# Side-chain swaps in a nanobody against a bacterial ABM domain-containing protein

The target is a bacterial ABM domain-containing protein.

Target sequence: MKDETLGSGPVLRLFQVHTKPGCGAELIRKFARTSADVVAGQPGNQGYFFGHGVGADENYVVFTSVWRDLDAVKARFGDTWRDSFLPAGYEELIEDCSVRHIDVGTGWFVNIANDA

Starting nanobody, numbered sequentially along the chain: QVQLVESGGGVVQPGRSLRLSCAASGSIFNISTMGWYRQAPGKQRELVASIKIKTGDTNYADSVKGRFTISRDNSKNTMYLQMNSLKPEDTAVYYCYAIERRRISGTIIKFYPYWGQGTQVTVSS

Folding the sequences together gives this model.
Amino acid sequence: MKDETLGSGPVLRLFQVHTKPGCGAELIRKFARTSADVVAGQPGNQGYFFGHGVGADENYVVFTSVWRDLDAVKARFGDTWRDSFLPAGYEELIEDCSVRHIDVGTGWFVNIANDA
Amino acid sequence: QVQLVESGGGVVQPGRSLRLSCAASGSIFNISTMGWYRQAPGKQRELVASIKIKTGDTNYADSVKGRFTISRDNSKNTMYLQMNSLKPEDTAVYYCYAIERRRISGTIIKFYPYWGQGTQVTVSS
Repeated sequence: MKDETLGSGPVLRLFQVHTKPGCGAELIRKFARTSADVVAGQPGNQGYFFGHGVGADENYVVFTSVWRDLDAVKARFGDTWRDSFLPAGYEELIEDCSVRHIDVGTGWFVNIANDA
Repeated sequence: QVQLVESGGGVVQPGRSLRLSCAASGSIFNISTMGWYRQAPGKQRELVASIKIKTGDTNYADSVKGRFTISRDNSKNTMYLQMNSLKPEDTAVYYCYAIERRRISGTIIKFYPYWGQGTQVTVSS
């Protein structure tokens, strides 16, 4: 318990994608409809945000969801929570992707106000 | 290492139906998605329908929703596209495709497509 930065959350689930050429806008559109539905309203979800890279990085897109703790992530995604969750239609737009989980309670804290 | 063979194309009148088949074979199989693209003369190849192998979840282009149905017979490694209420604008070469999913390093997953040779569908009176 002396290390108060460990395991307290929030946890970011960082879904990072390198899209096929010209597919970034389509994937962003799917994020707004499909990926948002995967996380919005789920127990422990505190929000999400997404966007694409600028300039030369236009085919790099990110969807980040914010969770109370890692247990909330595991409850939503099950035993394969470390893997990308890819709704139908996503793989056709993607060259490669990854998922990472970042515990921001260990030294980086962003207090995201609930204005909506 | 994945081979895809389409069949079932042909010439039909508007309003009629066709069923396309795609048989998949190969020695190692990490296919995560199968589906159909089509390409009309002078146009870019476009997605028609796809199905995720593990979950059965489907995705359709808006232009074919309600008319086309994708399905899969797991026992025969065969995917089908039932095309009903065909229109002249459905005229195209239809390509079966499959996407192999590979973990390249720690957290990075890469997607590799495989294509069939295509089958012609022509809708005209």

All structures and all effects of sequence changes described here are computed predictions, not measurements.

## K52E/N59Q

The first candidate alters the binder's CDR2, where Lys52 hydrogen-bonds to the backbone of target Leu86 and rests on Ala88, and Asn59 lies against target Ala88 and Gly89. Predicted affinity falls sharply, and the starting design remains the parent. No reliable complex emerges. Glu52 may be repelled by this acidic part of the target, but the two swaps cannot be separated.

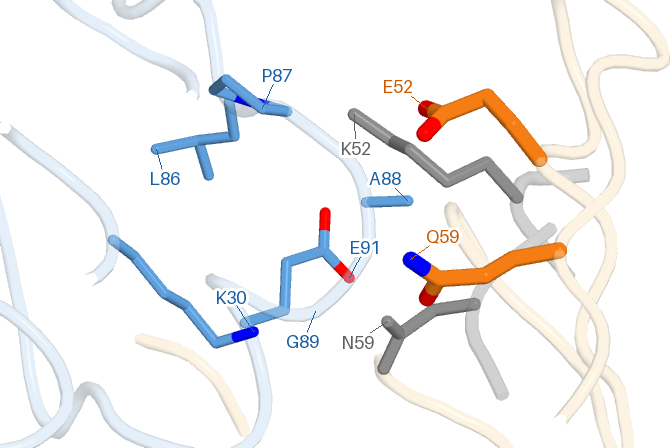
K52E/N59Q near target Leu86, Ala88 and Gly89, with old side chains in gray, new ones in orange and target residues in blue. The close-ups each come from a single predicted structure, whose polar contacts are dashed; some don't hold up in repeat predictions, and the text doesn't count them.

## K110V/F111W

In CDR3, Lys110 leans on target Asp96. Binder Phe111 nestles among target Leu86, Glu91, Ile94 and Cys97, and its backbone hydrogen-bonds to that of Glu95. The calculation strongly disfavors this candidate, which is discarded. Its binding mode is unresolved, though the larger tryptophan plausibly crowds the site.

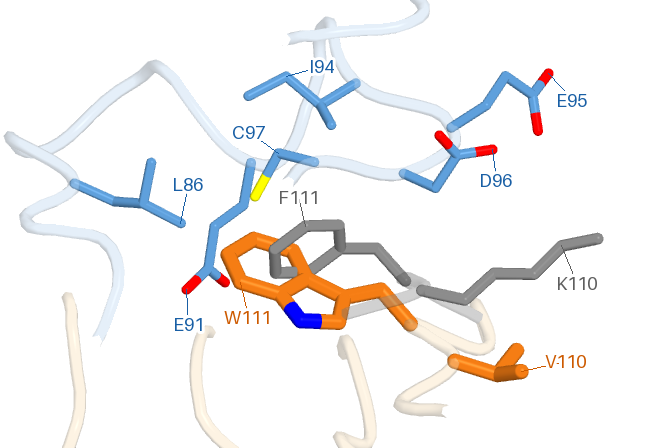
K110V/F111W laid onto the parent's pose, beside target Leu86, Ile94 and Asp96.

## K52L

Binder Lys52, which contacts the target's Leu86 backbone and Ala88, now changes alone. The candidate is predicted to bind better and becomes the parent. Leu52 gives up the hydrogen bond but stays against Ala88, and binder Arg101 comes to rest on target Glu91. Leucine probably suits the small nonpolar surface because it covers it without the cost of partly burying a charge.

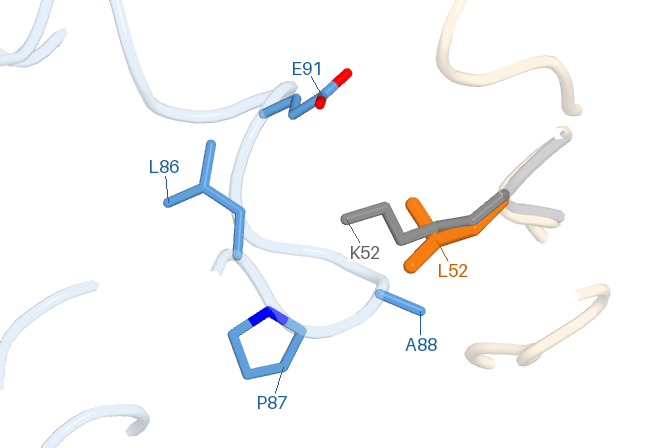
K52L beside target Leu86, Pro87, Ala88 and Glu91.

## L52M/T58Q

Both CDR2 residues lie near target Ala88, which Leu52 covers and Thr58 only grazes. The pair is computed to be unfavorable and is not kept. Met52 and Gln58 make much the same contacts, while binder Arg101 trades its packing on target Glu91 for a salt bridge. These contacts do not explain the decline.

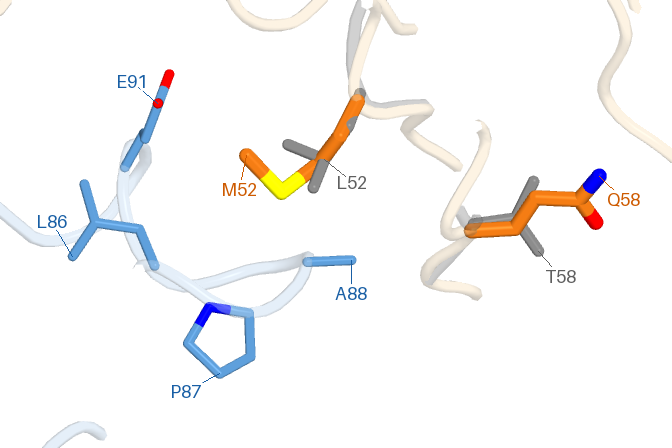
L52M/T58Q near target Pro87, Ala88 and Glu91.

## N59G/I109V

Asn59 in CDR2 meets target Ala88 and Gly89, and Ile109 in CDR3 shares a backbone hydrogen bond with target Cys97. This candidate is predicted to bind far worse, so the parent stands. The nanobody cannot be placed with confidence. Both swaps remove side-chain bulk, and glycine may also loosen CDR2.

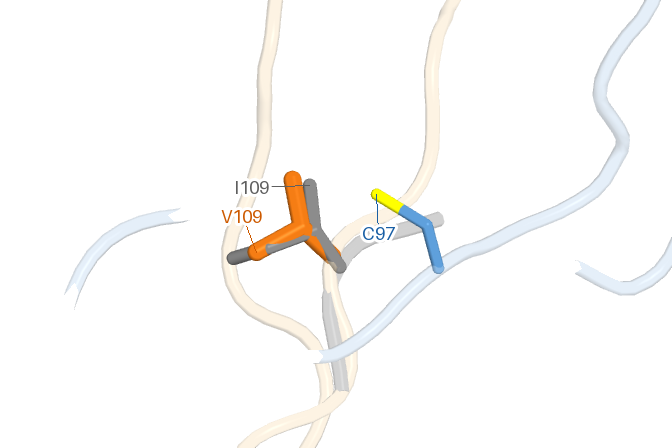
I109V beside target Cys97.

## D57E

This swap lengthens Asp57, a CDR2 residue that scarcely reaches target Ala88. Predicted affinity is essentially unchanged, and the parent keeps aspartate. Glu57 lies against target Pro87 and Ala88 and hydrogen-bonds to the Ala88 backbone. Binder Arg101 switches to a salt bridge with target Glu91, and binder Thr107 hydrogen-bonds to target Arg100. Added contacts evidently need not bring a computed gain.

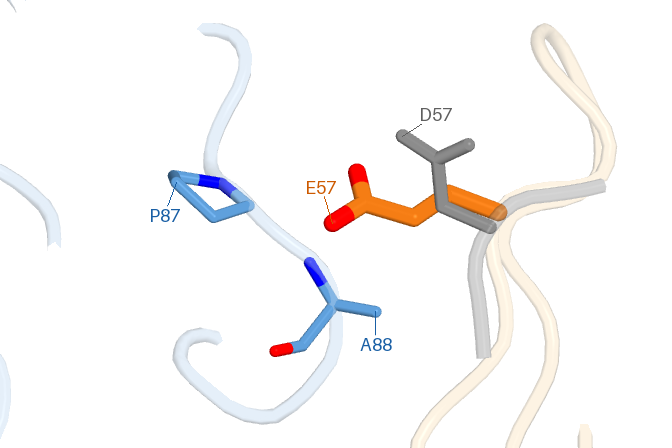
D57E beside target Pro87 and Ala88.

## N59I/I108P

In the parent, Asn59 spans target Ala88 and Gly89, while Ile108 in CDR3 sits against target Asp96. The swaps are predicted to impair binding and are dropped. Ile59 retains only Ala88. Pro108 still meets Asp96, but binder Lys110 no longer does, and binder Leu52 now reaches target Pro87. A poorer fit at Gly89 or a proline-constrained CDR3 could be responsible.

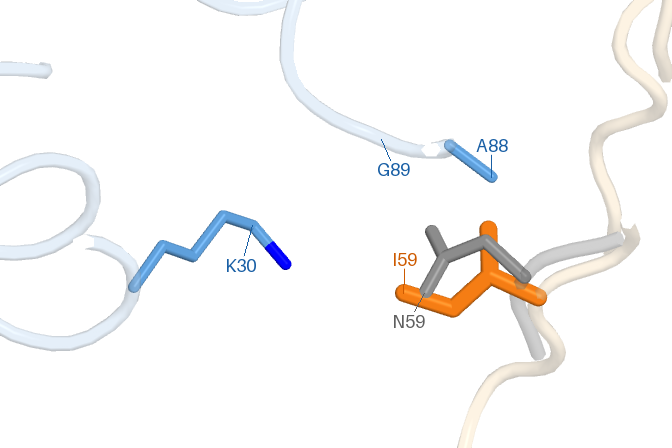
N59I near target Lys30, Ala88 and Gly89.

## F111L/P113D

The ring of binder Phe111 contacts target Leu86, Glu91, Ile94, Asp96 and Cys97, whereas Pro113, further along CDR3, merely brushes target Lys20. The combination is computed to be highly unfavorable and is set aside. With no dependable structure, one can only infer that leucine underfills the ring's site or that losing proline loosens the loop.

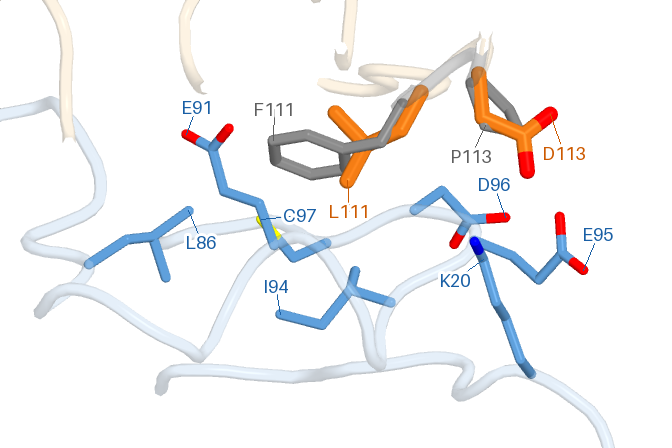
F111L/P113D laid onto the parent's pose, with target Lys20, Leu86 and Ile94.

## T33V/F111K

Thr33 in CDR1 hydrogen-bonds to target Glu91, which also borders binder Phe111. Replacing both is predicted to impair binding severely, and the parent is retained. No convincing arrangement of the chains is found. Valine lacks threonine's hydroxyl and lysine brings charge to a largely nonpolar site, so either could be at fault.

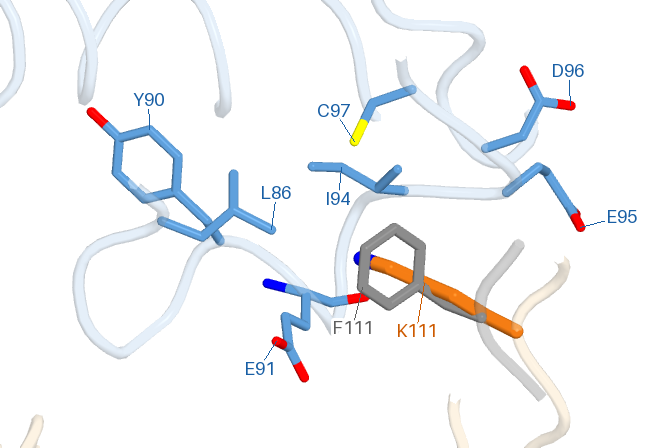
F111K laid onto the parent's pose, among target Leu86, Tyr90, Glu91 and Ile94.

## T33D/N59K

Charges replace binder Thr33, a hydrogen-bond partner of target Glu91, and binder Asn59, which adjoins target Ala88 and Gly89. Predicted affinity falls steeply, and neither swap is kept. The docking is uncertain. Aspartate would probably face the like charge of Glu91, and lysine may fit poorly against the target loop.

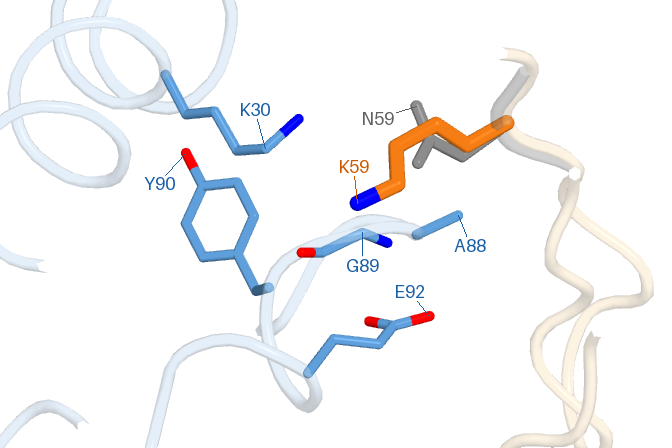
N59K laid onto the parent's pose, near target Lys30, Ala88, Gly89 and Glu92.

## T33I/I108Q

Here the swaps affect binder Thr33, bonded to target Glu91, and binder Ile108, next to target Asp96. The candidate is heavily disfavored by the calculation and goes no further. It yields no trustworthy interface. Isoleucine's side chain cannot hydrogen-bond to Glu91, a plausible cause, although Gln108 may contribute.

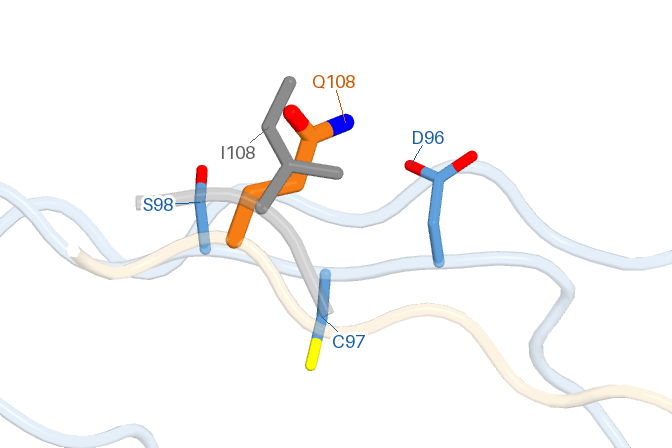
I108Q beside target Asp96, Cys97 and Ser98.

## T33Y/F111Q

Binder Thr33 and Phe111 both contact target Glu91, with Phe111 also covering Leu86 and Ile94. The candidate is predicted to bind much worse, leaving the parent in place. Its contacts cannot be assigned reliably. Tyrosine is likely too long to reproduce threonine's hydrogen bond, and glutamine offers little nonpolar surface.

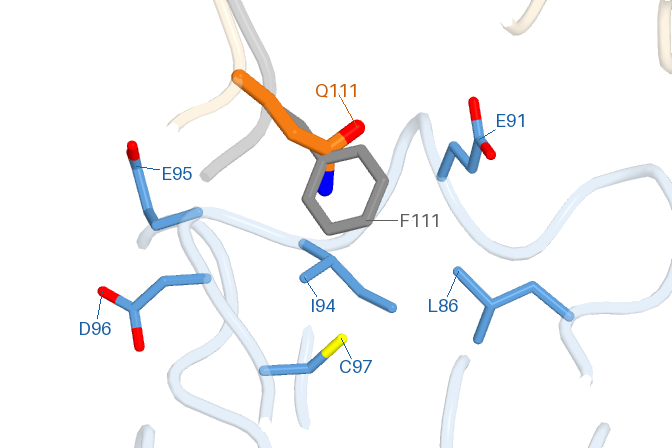
F111Q laid onto the parent's pose, among target Leu86, Glu91, Ile94 and Cys97.

## D57E/I109L

Binder Asp57, in faint contact with target Ala88, changes together with binder Ile109, whose backbone pairs with target Cys97. Predicted affinity rises, and both swaps pass into the new parent.

Glu57 again engages target Pro87 and Ala88, and binder Arg101 again forms a salt bridge with target Glu91. Leu109 keeps the backbone bond and adds packing against Cys97, while binder Thr107 settles on target Val99 and hydrogen-bonds to its backbone. Because D57E alone is neutral, I109L appears to make the difference, by itself or with Glu57. Moving the side-chain branch away from the backbone may let CDR3 lie closer along the target strand.

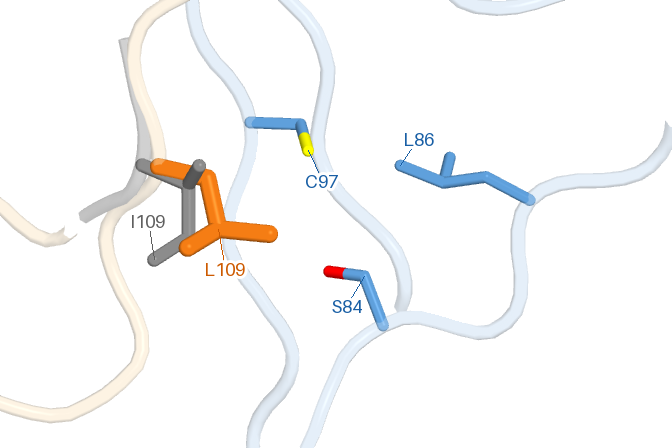
I109L near target Ser84, Leu86 and Cys97.

## F111L

This single swap removes the binder ring that contacts target Leu86, Glu91, Ile94, Asp96 and Cys97. It is computed to be strongly unfavorable, and the parent keeps Phe111. Leu111 preserves the backbone bond to target Glu95 but packs only against Glu91 and Ile94. Binder Thr107 also loses target Val99, and binder Glu57 loses target Pro87. Hydrophobicity alone seems insufficient: the broad ring probably fills the site and steadies the surrounding interface.

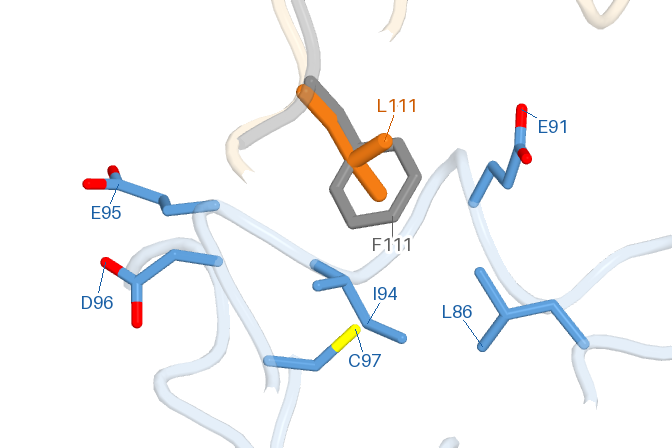
F111L among target Leu86, Glu91, Ile94, Asp96 and Cys97.

## R103Q/I108V

Within CDR3, Arg103 forms a salt bridge with target Asp83, and Ile108 now just skims target Cys97 and Ser98. The swaps are predicted to impair binding greatly and are rejected. Gln103 finds no lasting partner, Val108 stays peripheral, and binder Thr107 loses its packing on target Val99. The missing salt bridge is the likeliest reason, though neither swap is tested alone.

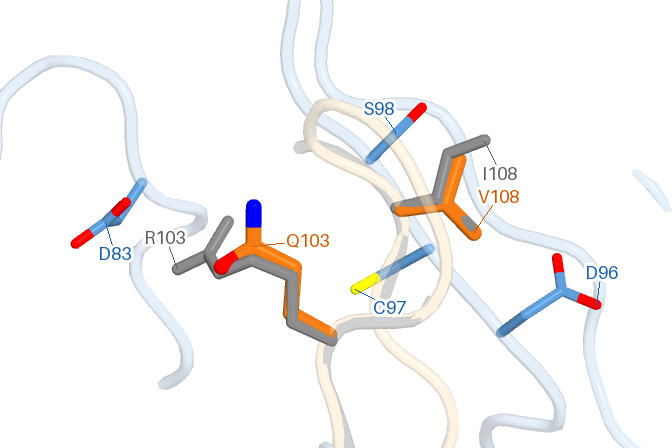
R103Q/I108V with target Asp83, Asp96, Cys97 and Ser98.

## S50T/F111L

Ser50 in CDR2 hydrogen-bonds to target Glu92, and binder Phe111 occupies the site around target Leu86 and Ile94. The calculation disfavors this candidate, so the parent is unchanged. Thr50 keeps the bond and adds packing on Glu92. Leu111 again misses target Leu86, Asp96 and Cys97, and binder Thr107 releases target Val99. The setback is milder than with F111L alone, suggesting that Thr50 partly compensates.

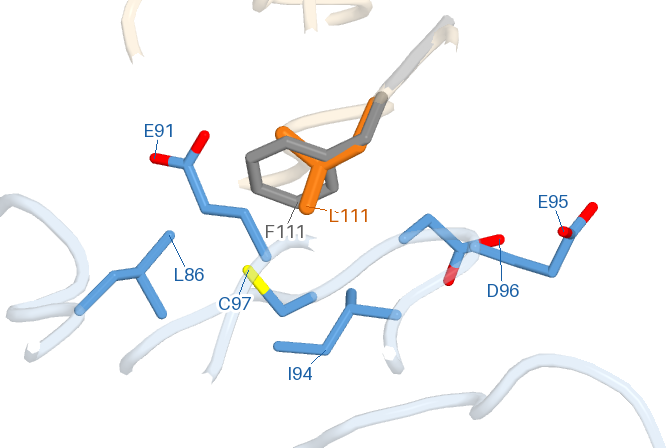
F111L beside target Leu86, Ile94, Glu95 and Cys97.

## S32N/F111W

Larger residues replace Ser32 in CDR1, which hydrogen-bonds to target Glu91, and binder Phe111, which lies against the same glutamate. The candidate is predicted to bind far worse and is abandoned. As with the earlier tryptophan, no well-defined complex results. This fits a size limit at binder position 111, although both candidates carry a second swap.

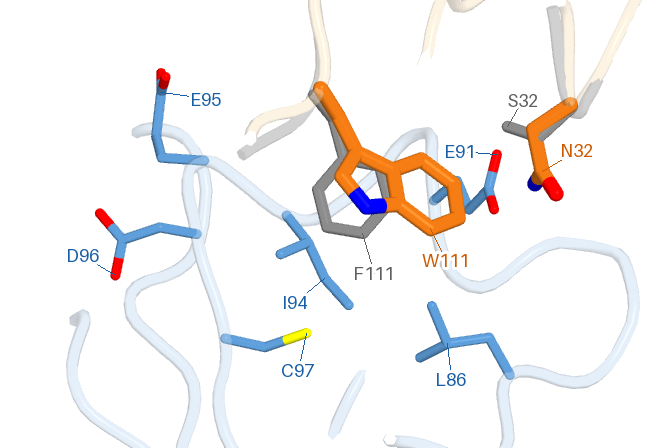
S32N/F111W laid onto the parent's pose, near target Leu86, Glu91 and Ile94.

## T107S/I108T

In CDR3, Thr107 rests on target Val99 and hydrogen-bonds to its backbone, while Ile108 lightly touches target Cys97 and Ser98. The pair is predicted to improve binding and is carried forward. Ser107 and Thr108 reproduce the old contacts, which therefore do not explain the gain. Smaller, more polar residues may suit this edge of the interface, but neither swap can be credited separately.

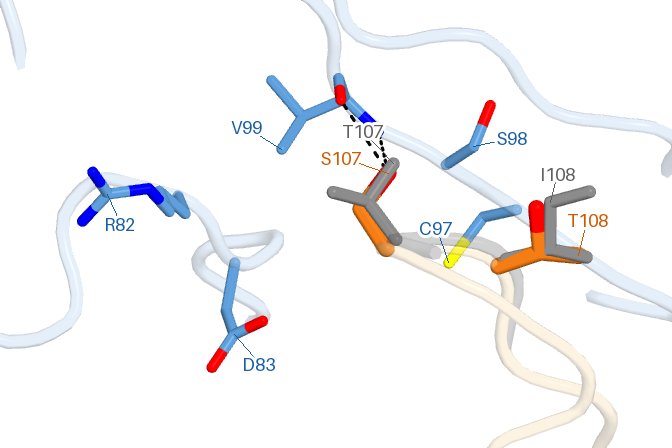
T107S/I108T near target Cys97, Ser98 and Val99.

## Resulting design

The best design overall carries K52L/D57E/T107S/I108T/I109L. It is predicted to bind far better than the starting nanobody, and its interface is modelled with confidence.

Final sequence: QVQLVESGGGVVQPGRSLRLSCAASGSIFNISTMGWYRQAPGKQRELVASILIKTGETNYADSVKGRFTISRDNSKNTMYLQMNSLKPEDTAVYYCYAIERRRISGSTLKFYPYWGQGTQVTVSS

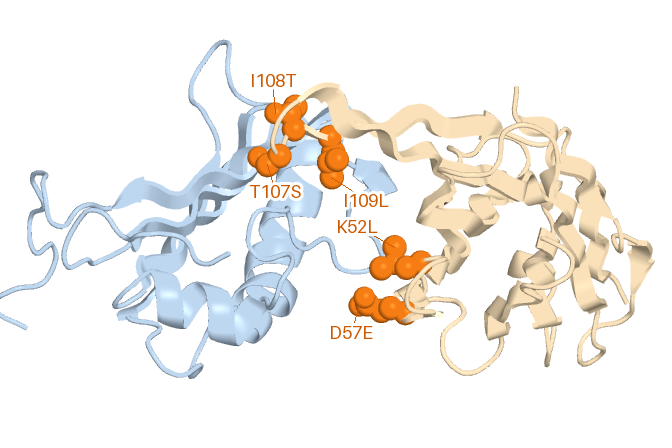
The whole final complex, with the target in pale blue, the binder in pale orange and the side chains that differ from the start as orange spheres.

## What the predictions favor against this target

The predictions favor a CDR3 that runs along the target strand, with binder positions 107, 109 and 111 hydrogen-bonding to the backbone of target Val99, Cys97 and Glu95. Phenylalanine at 111 is the best-supported requirement. Leucine is preferred at 109, at least alongside binder Glu57, and a small polar pair suits 107 and 108.

The target's acidic side chains are met by hydroxyls and positive charges. Binder Ser32, Thr33 and Arg101 engage target Glu91, binder Ser50 and Tyr97 engage target Glu92, and binder Arg103 pairs with target Asp83. Binder Ile99 packs against both glutamates. Over the target's Pro87–Gly89 loop, the favored CDR2 has a nonpolar leucine at 52, accompanied by Glu57 and Asn59.

The calculations argue against replacing binder Phe111 with a smaller, larger or polar residue, most directly for leucine. They also caution against changing binder Ser32, Thr33, Asn59 or Arg103, or adding acidic residues at 33 or 52, although that evidence comes entirely from paired swaps.